# Side-chain swaps in a minibinder against a PA4642 family protein

The target is a PA4642 family protein: MALSQPATFNEEWSDERVFAYLNQLPPSGVNADFHVLYHAFKHMRPTDYERLLTQFIADGRDINAKDPEGQRIHDVIAKFPRQSAPFLEVLAKFA

The starting minibinder is: GIIKVKGYFFDGEEVEFEVDIEDKEVKIKRLTKNISDDDLKEAAAFYLFIKLDLTPKKIEILN

Folding the sequences together gives this model.
Amino acid sequence: MALSQPATFNEEWSDERVFAYLNQLPPSGVNADFHVLYHAFKHMRPTDYERLLTQFIADGRDINAKDPEGQRIHDVIAKFPRQSAPFLEVLAKFA
Amino acid sequence: GIIKVKGYFFDGEEVEFEVDIEDKEVKIKRLTKNISDDDLKEAAAFYLFIKLDLTPKKIEILN
Repeated sequence: MALSQPATFNEEWSDERVFAYLNQLPPSGVNADFHVLYHAFKHMRPTDYERLLTQFIADGRDINAKDPEGQRIHDVIAKFPRQSAPFLEVLAKFA
Repeated sequence: GIIKVKGYFFDGEEVEFEVDIEDKEVKIKRLTKNISDDDLKEAAAFYLFIKLDLTPKKIEILN
């Protein structure tokens, strides 16, 4: 019996797919700019994230937006030092 | 319940473990031998954070 599964792996995302994240609506009580940064972190590779951030800044959005607990995206992901290191490097380019 | 997890760090290193979650306490059974305790705990914490939206009070590796 043959398994049928899409050959979806770590391919570079199109600009259309990446930039669609800028339109994500936040959950109630969550800053919209923070949500974009958070939701993208959960789904993108660091190189896709860099393209997102380029447009994010060009749109005048706040890279230092905070979650309800007062933490920036940098603070949230830093607790995973190995996993977040390439994202923190990307974020530093835009600070 | 016991969950078997297989994941990858962004540098491509594979990590495999089982997690057992009870009252925000997490116990990890190591399946990948060549990974440090710190990295294993991070992988488990990352899984819980991203997939289950959980912040555990304690993470313990079972030997």

Every structure and outcome here is computed, and none has been measured in an experiment.

## Glu42Gln

As a result of Glu42Gln, much of the predicted affinity is lost. In the starting design, our first baseline, Glu42 on binder helix 1 rests against target Phe80, Pro81 and Arg82 and hydrogen-bonds to the backbone of Arg82 and Gln83. Glutamine is similar in size but neutral, and yields no reliable pose, which suggests that those backbone groups need a charged acceptor.

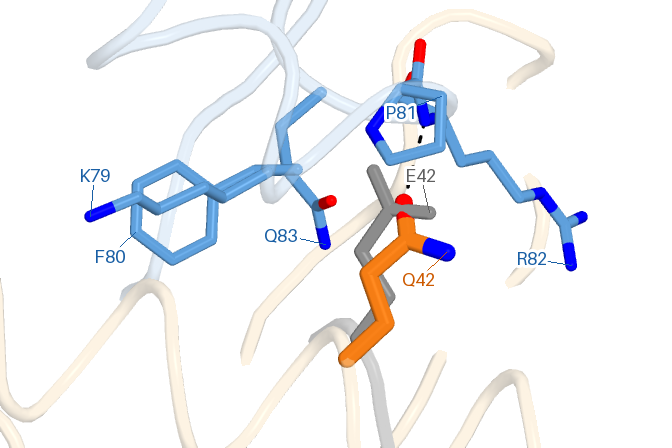
Glu42Gln, with the old side chain in gray, the new one in orange and target residues Lys79 to Gln83 in blue. Dashes in these pictures mark polar contacts in a single prediction; a bond that most other predictions lack is treated as absent in the text.

## Phe9Val

Binding-wise, the Phe9Val variant is predicted to be severely impaired. Phe9, on binder strand 1, lies against target Arg82, and with valine the complex cannot be placed with confidence. A small branched side chain probably cannot replace the ring's broad packing surface.

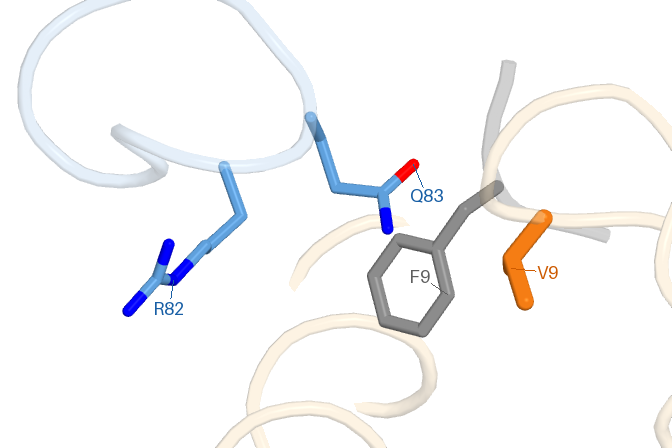
Phe9Val beside target Arg82 and Gln83.

## Phe46Met

The computed verdict on Phe46Met is essentially unchanged binding. At this helix 1 position, both side chains touch target Phe41, Phe80 and Gln83, so hydrophobic bulk may matter more than aromaticity. The baseline keeps Phe46.

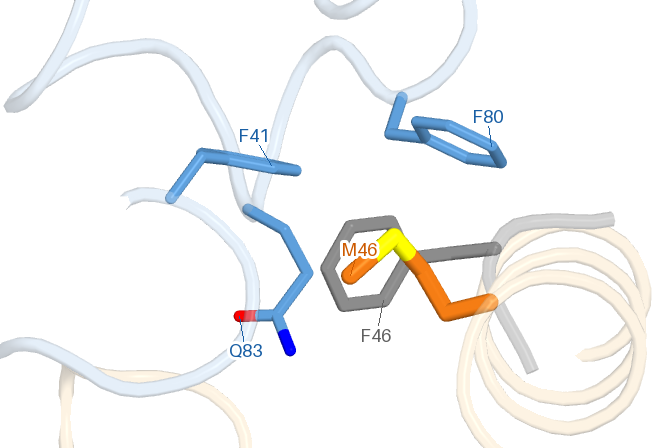
Phe46Met among target Phe41, Phe80 and Gln83.

## Ile50Val

Ile50Val is expected to strengthen the complex, and it becomes the baseline. The shorter helix 1 residue still leans on target Lys42, although its backbone hydrogen bond to that lysine goes. Binder Phe9, Phe10 and Phe46 gain contacts with target Met1, Pro86 and Leu3, respectively, while binder Ala45 loses its packing against target Phe80. Trimming one carbon may let the rest of the interface settle.

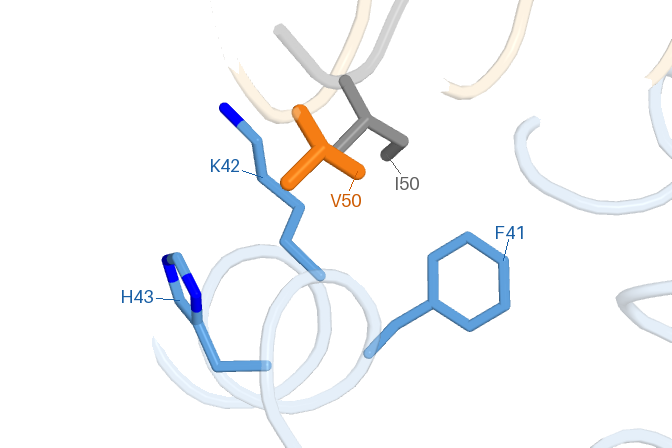
Ile50Val near target Phe41, Lys42 and His43.

## Val5Ser

Under Val5Ser, the modelled interaction is strongly disfavoured. Val5 on binder strand 1 only grazes target Leu3, and serine makes no lasting contact. Yet the pose moves, and despite some new contacts, binder Tyr8 loses its backbone bond to target Ala2, and binder Phe9 leaves target Met1 and Arg82. Valine, a good strand former, may be supporting the binder's own fold.

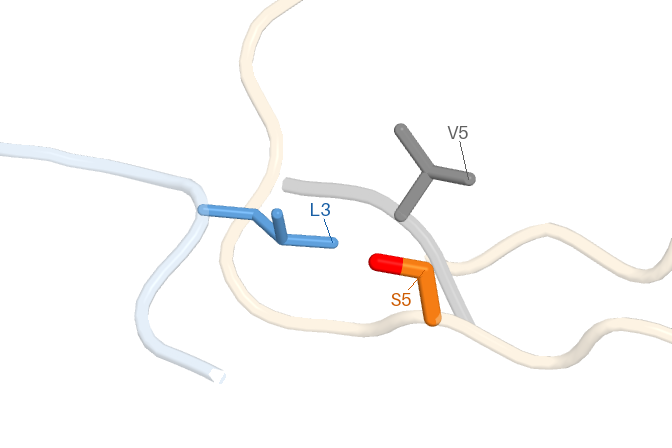
Val5Ser near target Leu3, with the old binder superimposed on the new pose.

## Phe9Leu

The predicted outcome of Phe9Leu is a greatly destabilized complex. The binder's ring touches target Met1 and Arg82 in the baseline, whereas leucine gives no trustworthy arrangement. Hydrophobicity alone seems insufficient here, even with more bulk than valine offers.

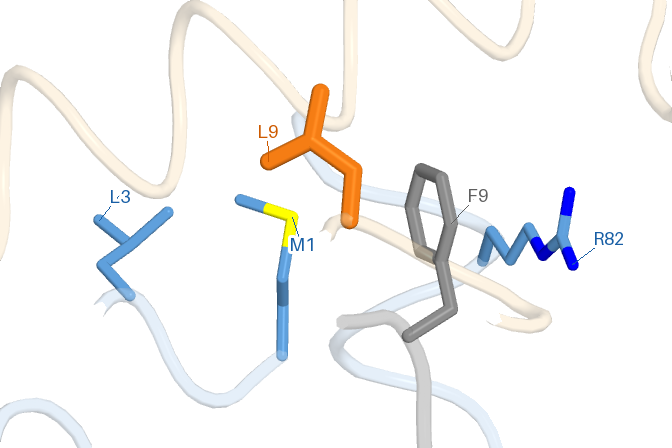
Phe9Leu, overlaid on the baseline pose, with target Met1, Leu3 and Arg82.

## Tyr8Asn

With Tyr8Asn, predicted affinity is gained, and the swap is carried forward. Tyr8 on binder strand 1 pairs its backbone with target Ala2 and touches target Pro6; asparagine holds neither contact. The binder repositions: its Phe9 leaves target Met1 and Arg82, its Phe10 gains packing with target Arg82 and a backbone hydrogen bond to Gln83, and its Asp11 forms a salt bridge with target Arg45. Releasing the target's N-terminal tail may allow this binder loop to sit better.

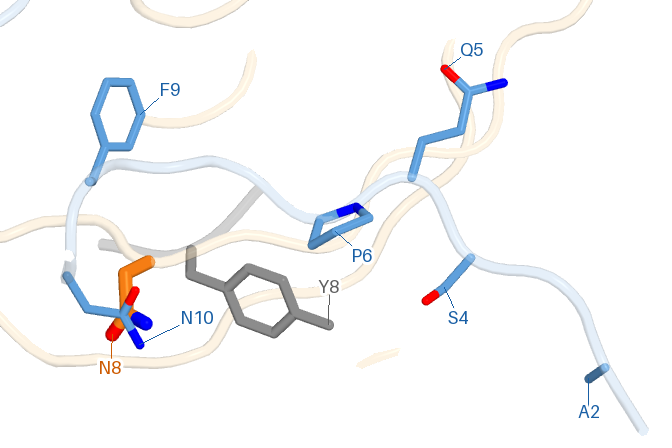
Tyr8Asn with target Ala2, Ser4, Gln5 and Pro6.

## Glu42Ile

In binding terms, the Glu42Ile variant is modelled as far weaker, with no dependable pose. Isoleucine's side chain cannot accept the hydrogen bonds that glutamate takes from the backbone of target Arg82 and Gln83, a likely reason for the loss.

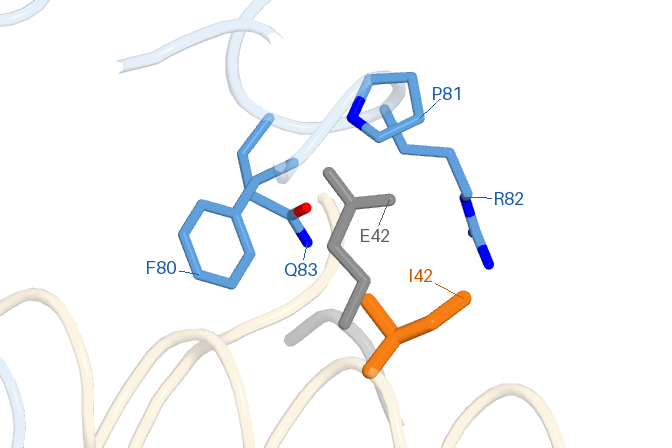
Glu42Ile facing target Phe80, Pro81, Arg82 and Gln83.

## Phe9Met

The verdict on Phe9Met is sharply reduced predicted binding. Binder Phe9 now only brushes target Gln83, and methionine makes similarly faint contacts. However, the neighbouring binder loop loses its hydrogen bond to target Gln83, its salt bridge with Arg45 and its packing against Pro46. The ring may therefore matter chiefly as a brace for that loop.

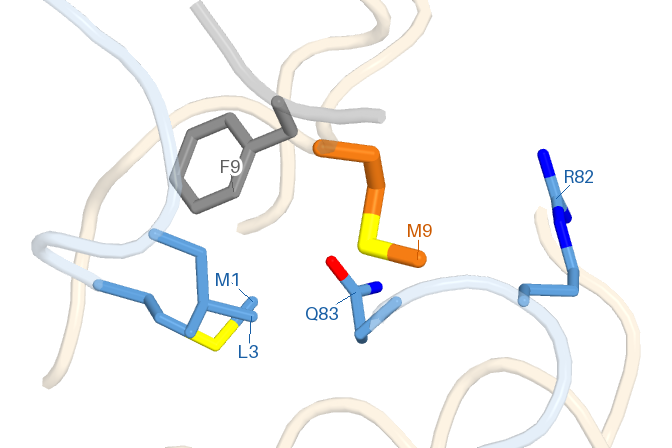
Phe9Met near target Met1, Leu3, Arg82 and Gln83.

## Phe10Lys

Note that Phe10Lys is expected to weaken the complex greatly. In the binder's loop, Phe10 lies against target Arg82 and Gln83, and with lysine no convincing pose emerges. Losing the ring and placing a positive charge near an arginine could both contribute.

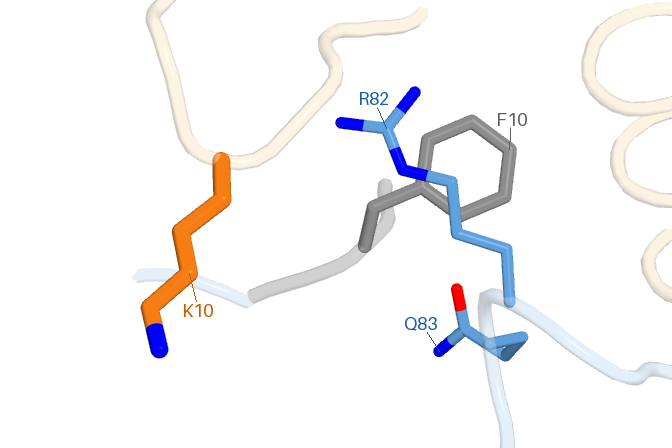
Phe10Lys, superimposed on the baseline pose, beside target Arg82 and Gln83.

## Val50Trp

Under Val50Trp, interaction with the target is predicted to be disfavoured. Tryptophan trades valine's packing against target Lys42 for a hydrogen bond to that residue's backbone. The binder shifts and picks up contacts elsewhere, but its Asp11 comes away from target Pro46. The large ring probably fits this spot poorly.

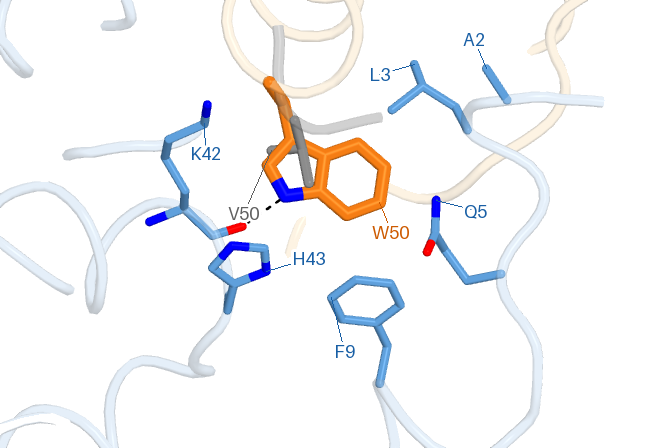
Val50Trp with target Leu3, Gln5, Lys42 and His43.

## Asp11Phe

Asp11Phe stabilizes the modelled complex and joins the baseline. The binder loop gives up its salt bridge with target Arg45, but the ring keeps contact with target Pro46 and adds Gln83, Pro86 and Phe87. Binder Asp53 also gains a hydrogen bond to target Tyr38 and a salt bridge with target Lys42. Covering a largely nonpolar patch plausibly repays the lost charge pair.

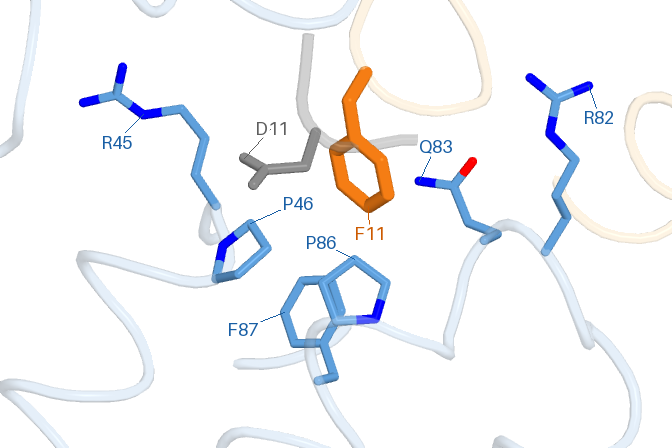
Asp11Phe among target Arg45, Pro46, Gln83, Pro86 and Phe87.

## Ala45Val

As a result of Ala45Val, computed affinity falls steeply. Alanine on binder helix 1 scarcely reaches target Phe80, while valine presses against it. The pose changes, separating binder Phe49 from target Phe41 and breaking the salt bridge from binder Asp53 to target Lys42. The added bulk may act as a wedge.

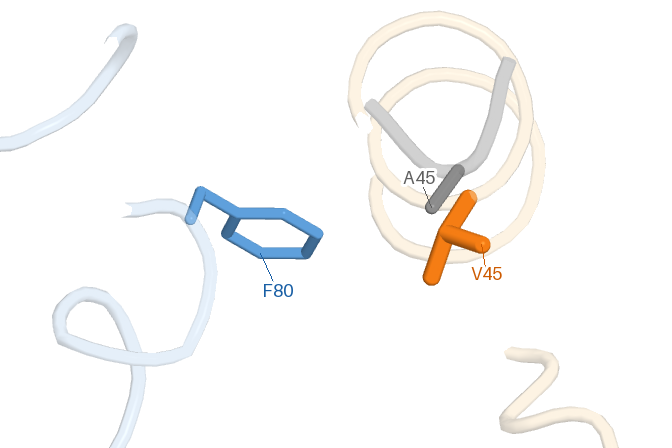
Ala45Val next to target Phe80.

## Glu42Trp

Binding-wise, Glu42Trp is predicted to be badly impaired, and its placement is uncertain. A bulky indole presumably cannot reproduce the carboxylate's hold on the backbone of target Arg82 and Gln83.

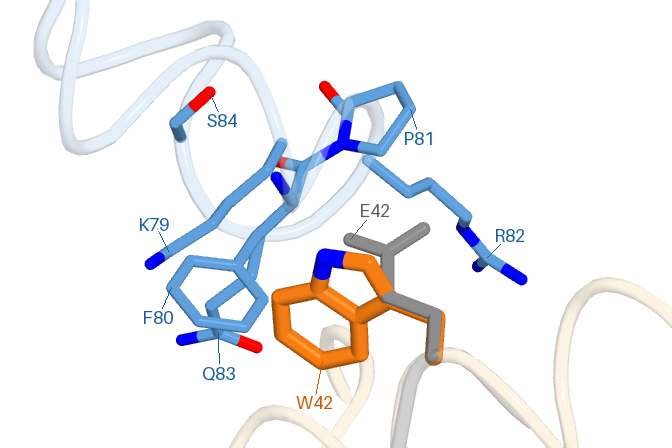
Glu42Trp, laid over the baseline pose, with target Lys79 to Ser84.

## Phe49Leu

The computed verdict on Phe49Leu is improved binding, making this variant the baseline. On binder helix 1, phenylalanine touches target Tyr38, Phe41, Lys42, Val76 and Phe80; leucine keeps only Lys42 and Phe80. The pose adjusts, bringing binder Phe46 against target Lys42, while binder Phe10 and Asp53 lose polar bonds. A smaller side chain may seat the helix better, but the contacts alone do not explain the gain.

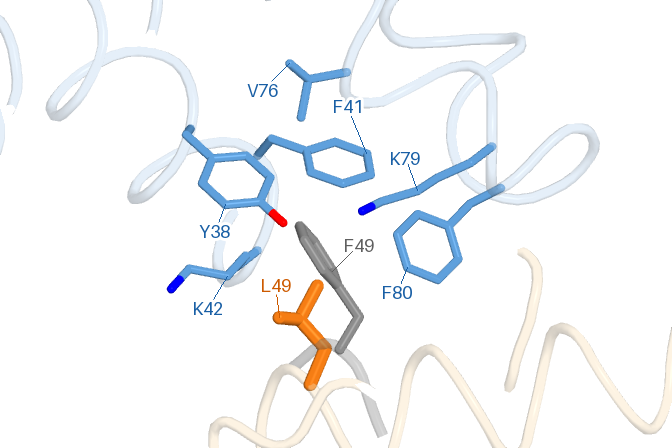
Phe49Leu among target Tyr38, Phe41, Lys42, Val76 and Phe80.

## Ala44Val

Ala44Val is expected to leave the complex much as it is. Neither residue at this helix 1 position makes a persistent target contact, which may be why the extra bulk is tolerated. The baseline retains alanine.

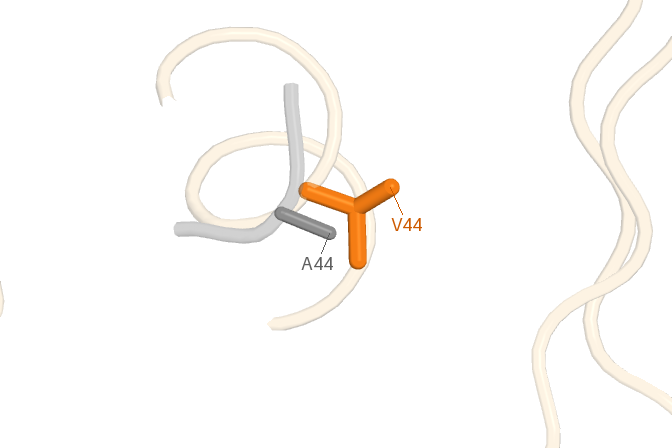
Ala44Val, with no target residue close enough to draw.

## Val50Gly

Under Val50Gly, the computed interaction is heavily disfavoured. Glycine removes the packing against target Lys42 and may also loosen the binder's helix. Taken with isoleucine and tryptophan, this points to a preference for a modest hydrophobic side chain.

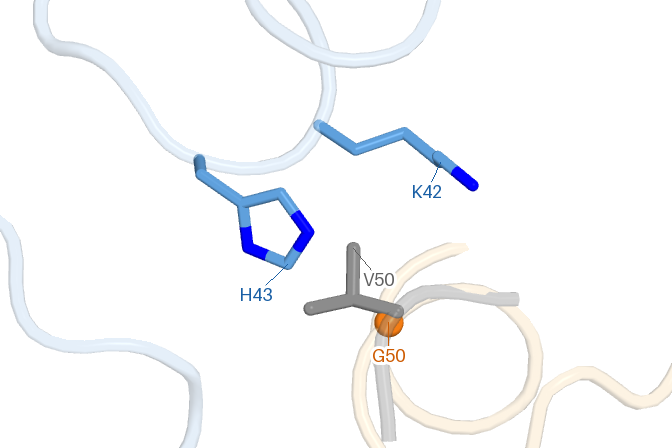
Val50Gly beside target Lys42 and His43.

## Glu42Trp on the Leu49 baseline

The predicted outcome of Glu42Trp is again a much less stable complex, with no credible pose. Binder Glu42 still bonds to the backbone of target Arg82 and Gln83 in this baseline, and the design appears to remain dependent on it.

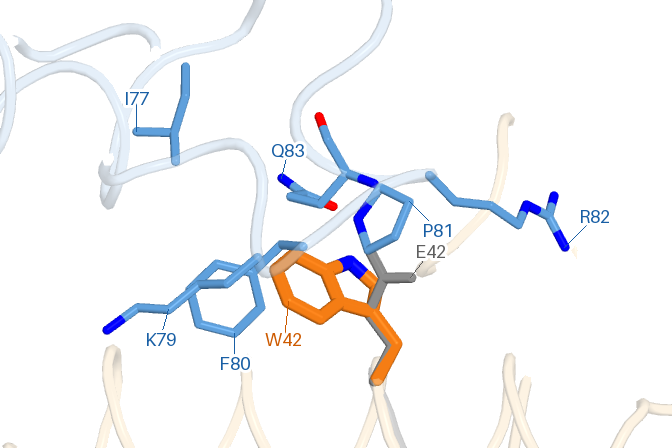
Glu42Trp, overlaid on the baseline pose, with target Ile77 and Lys79 to Gln83.

## Leu49Tyr

With Leu49Tyr, a large loss of affinity is predicted. Tyrosine keeps target Phe80 and reaches Tyr38, but both it and binder Phe46 lose contact with target Lys42. Binder Phe10 regains its backbone bond to target Gln83, evidently without compensating. A larger ring with a polar hydroxyl may disturb the fit that leucine allows.

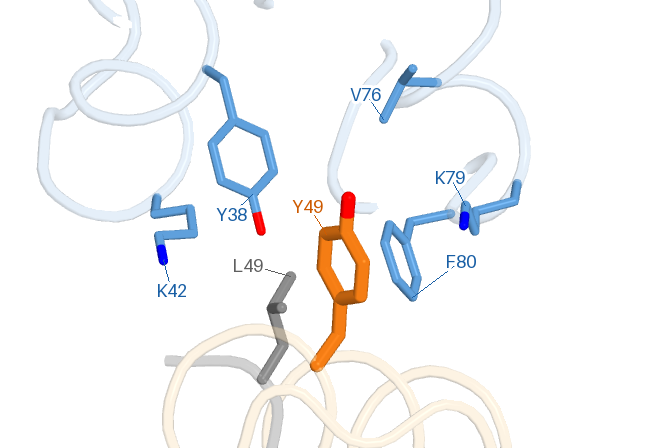
Leu49Tyr near target Tyr38, Lys42 and Phe80.

## The resulting design

The best design combines Tyr8Asn, Asp11Phe, Phe49Leu and Ile50Val. It has a confidently modelled interface and is predicted to bind far better than the starting design.

Its sequence is: GIIKVKGNFFFGEEVEFEVDIEDKEVKIKRLTKNISDDDLKEAAAFYLLVKLDLTPKKIEILN

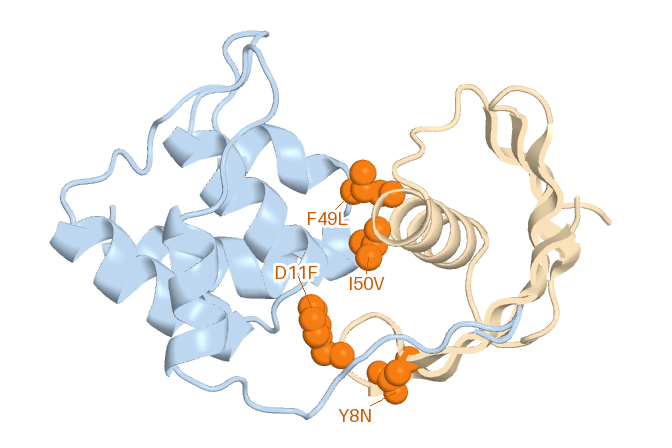
The whole final complex, with the target in pale blue, the binder in pale orange and the side chains that differ from the start as orange spheres.

## What this target wants from a binder

The predictions favour an interface built around target Phe80 to Gln83. Binder Glu42 hydrogen-bonds to the backbone there, and every replacement tried is far worse. Binder Glu13 and Asp39 form salt bridges with target Arg82, though no swap tests them.

Around the binder's loop, the predictions favour phenylalanines: at 11 to cover target Pro46, Pro86 and Phe87, at 10 against target Arg82 and Gln83, and at 9, probably for structural support. Asparagine is preferred to tyrosine at 8.

Along binder helix 1, facing target Lys42 and Phe80, they favour hydrophobic residues of closely matched size: alanine at 45, phenylalanine or methionine at 46, leucine at 49 and valine at 50. They argue against removing the binder's carboxylate at 42 or its rings at 9 and 10, placing serine at 5, adding bulk at 45, 49 or 50, and cutting position 50 back to glycine.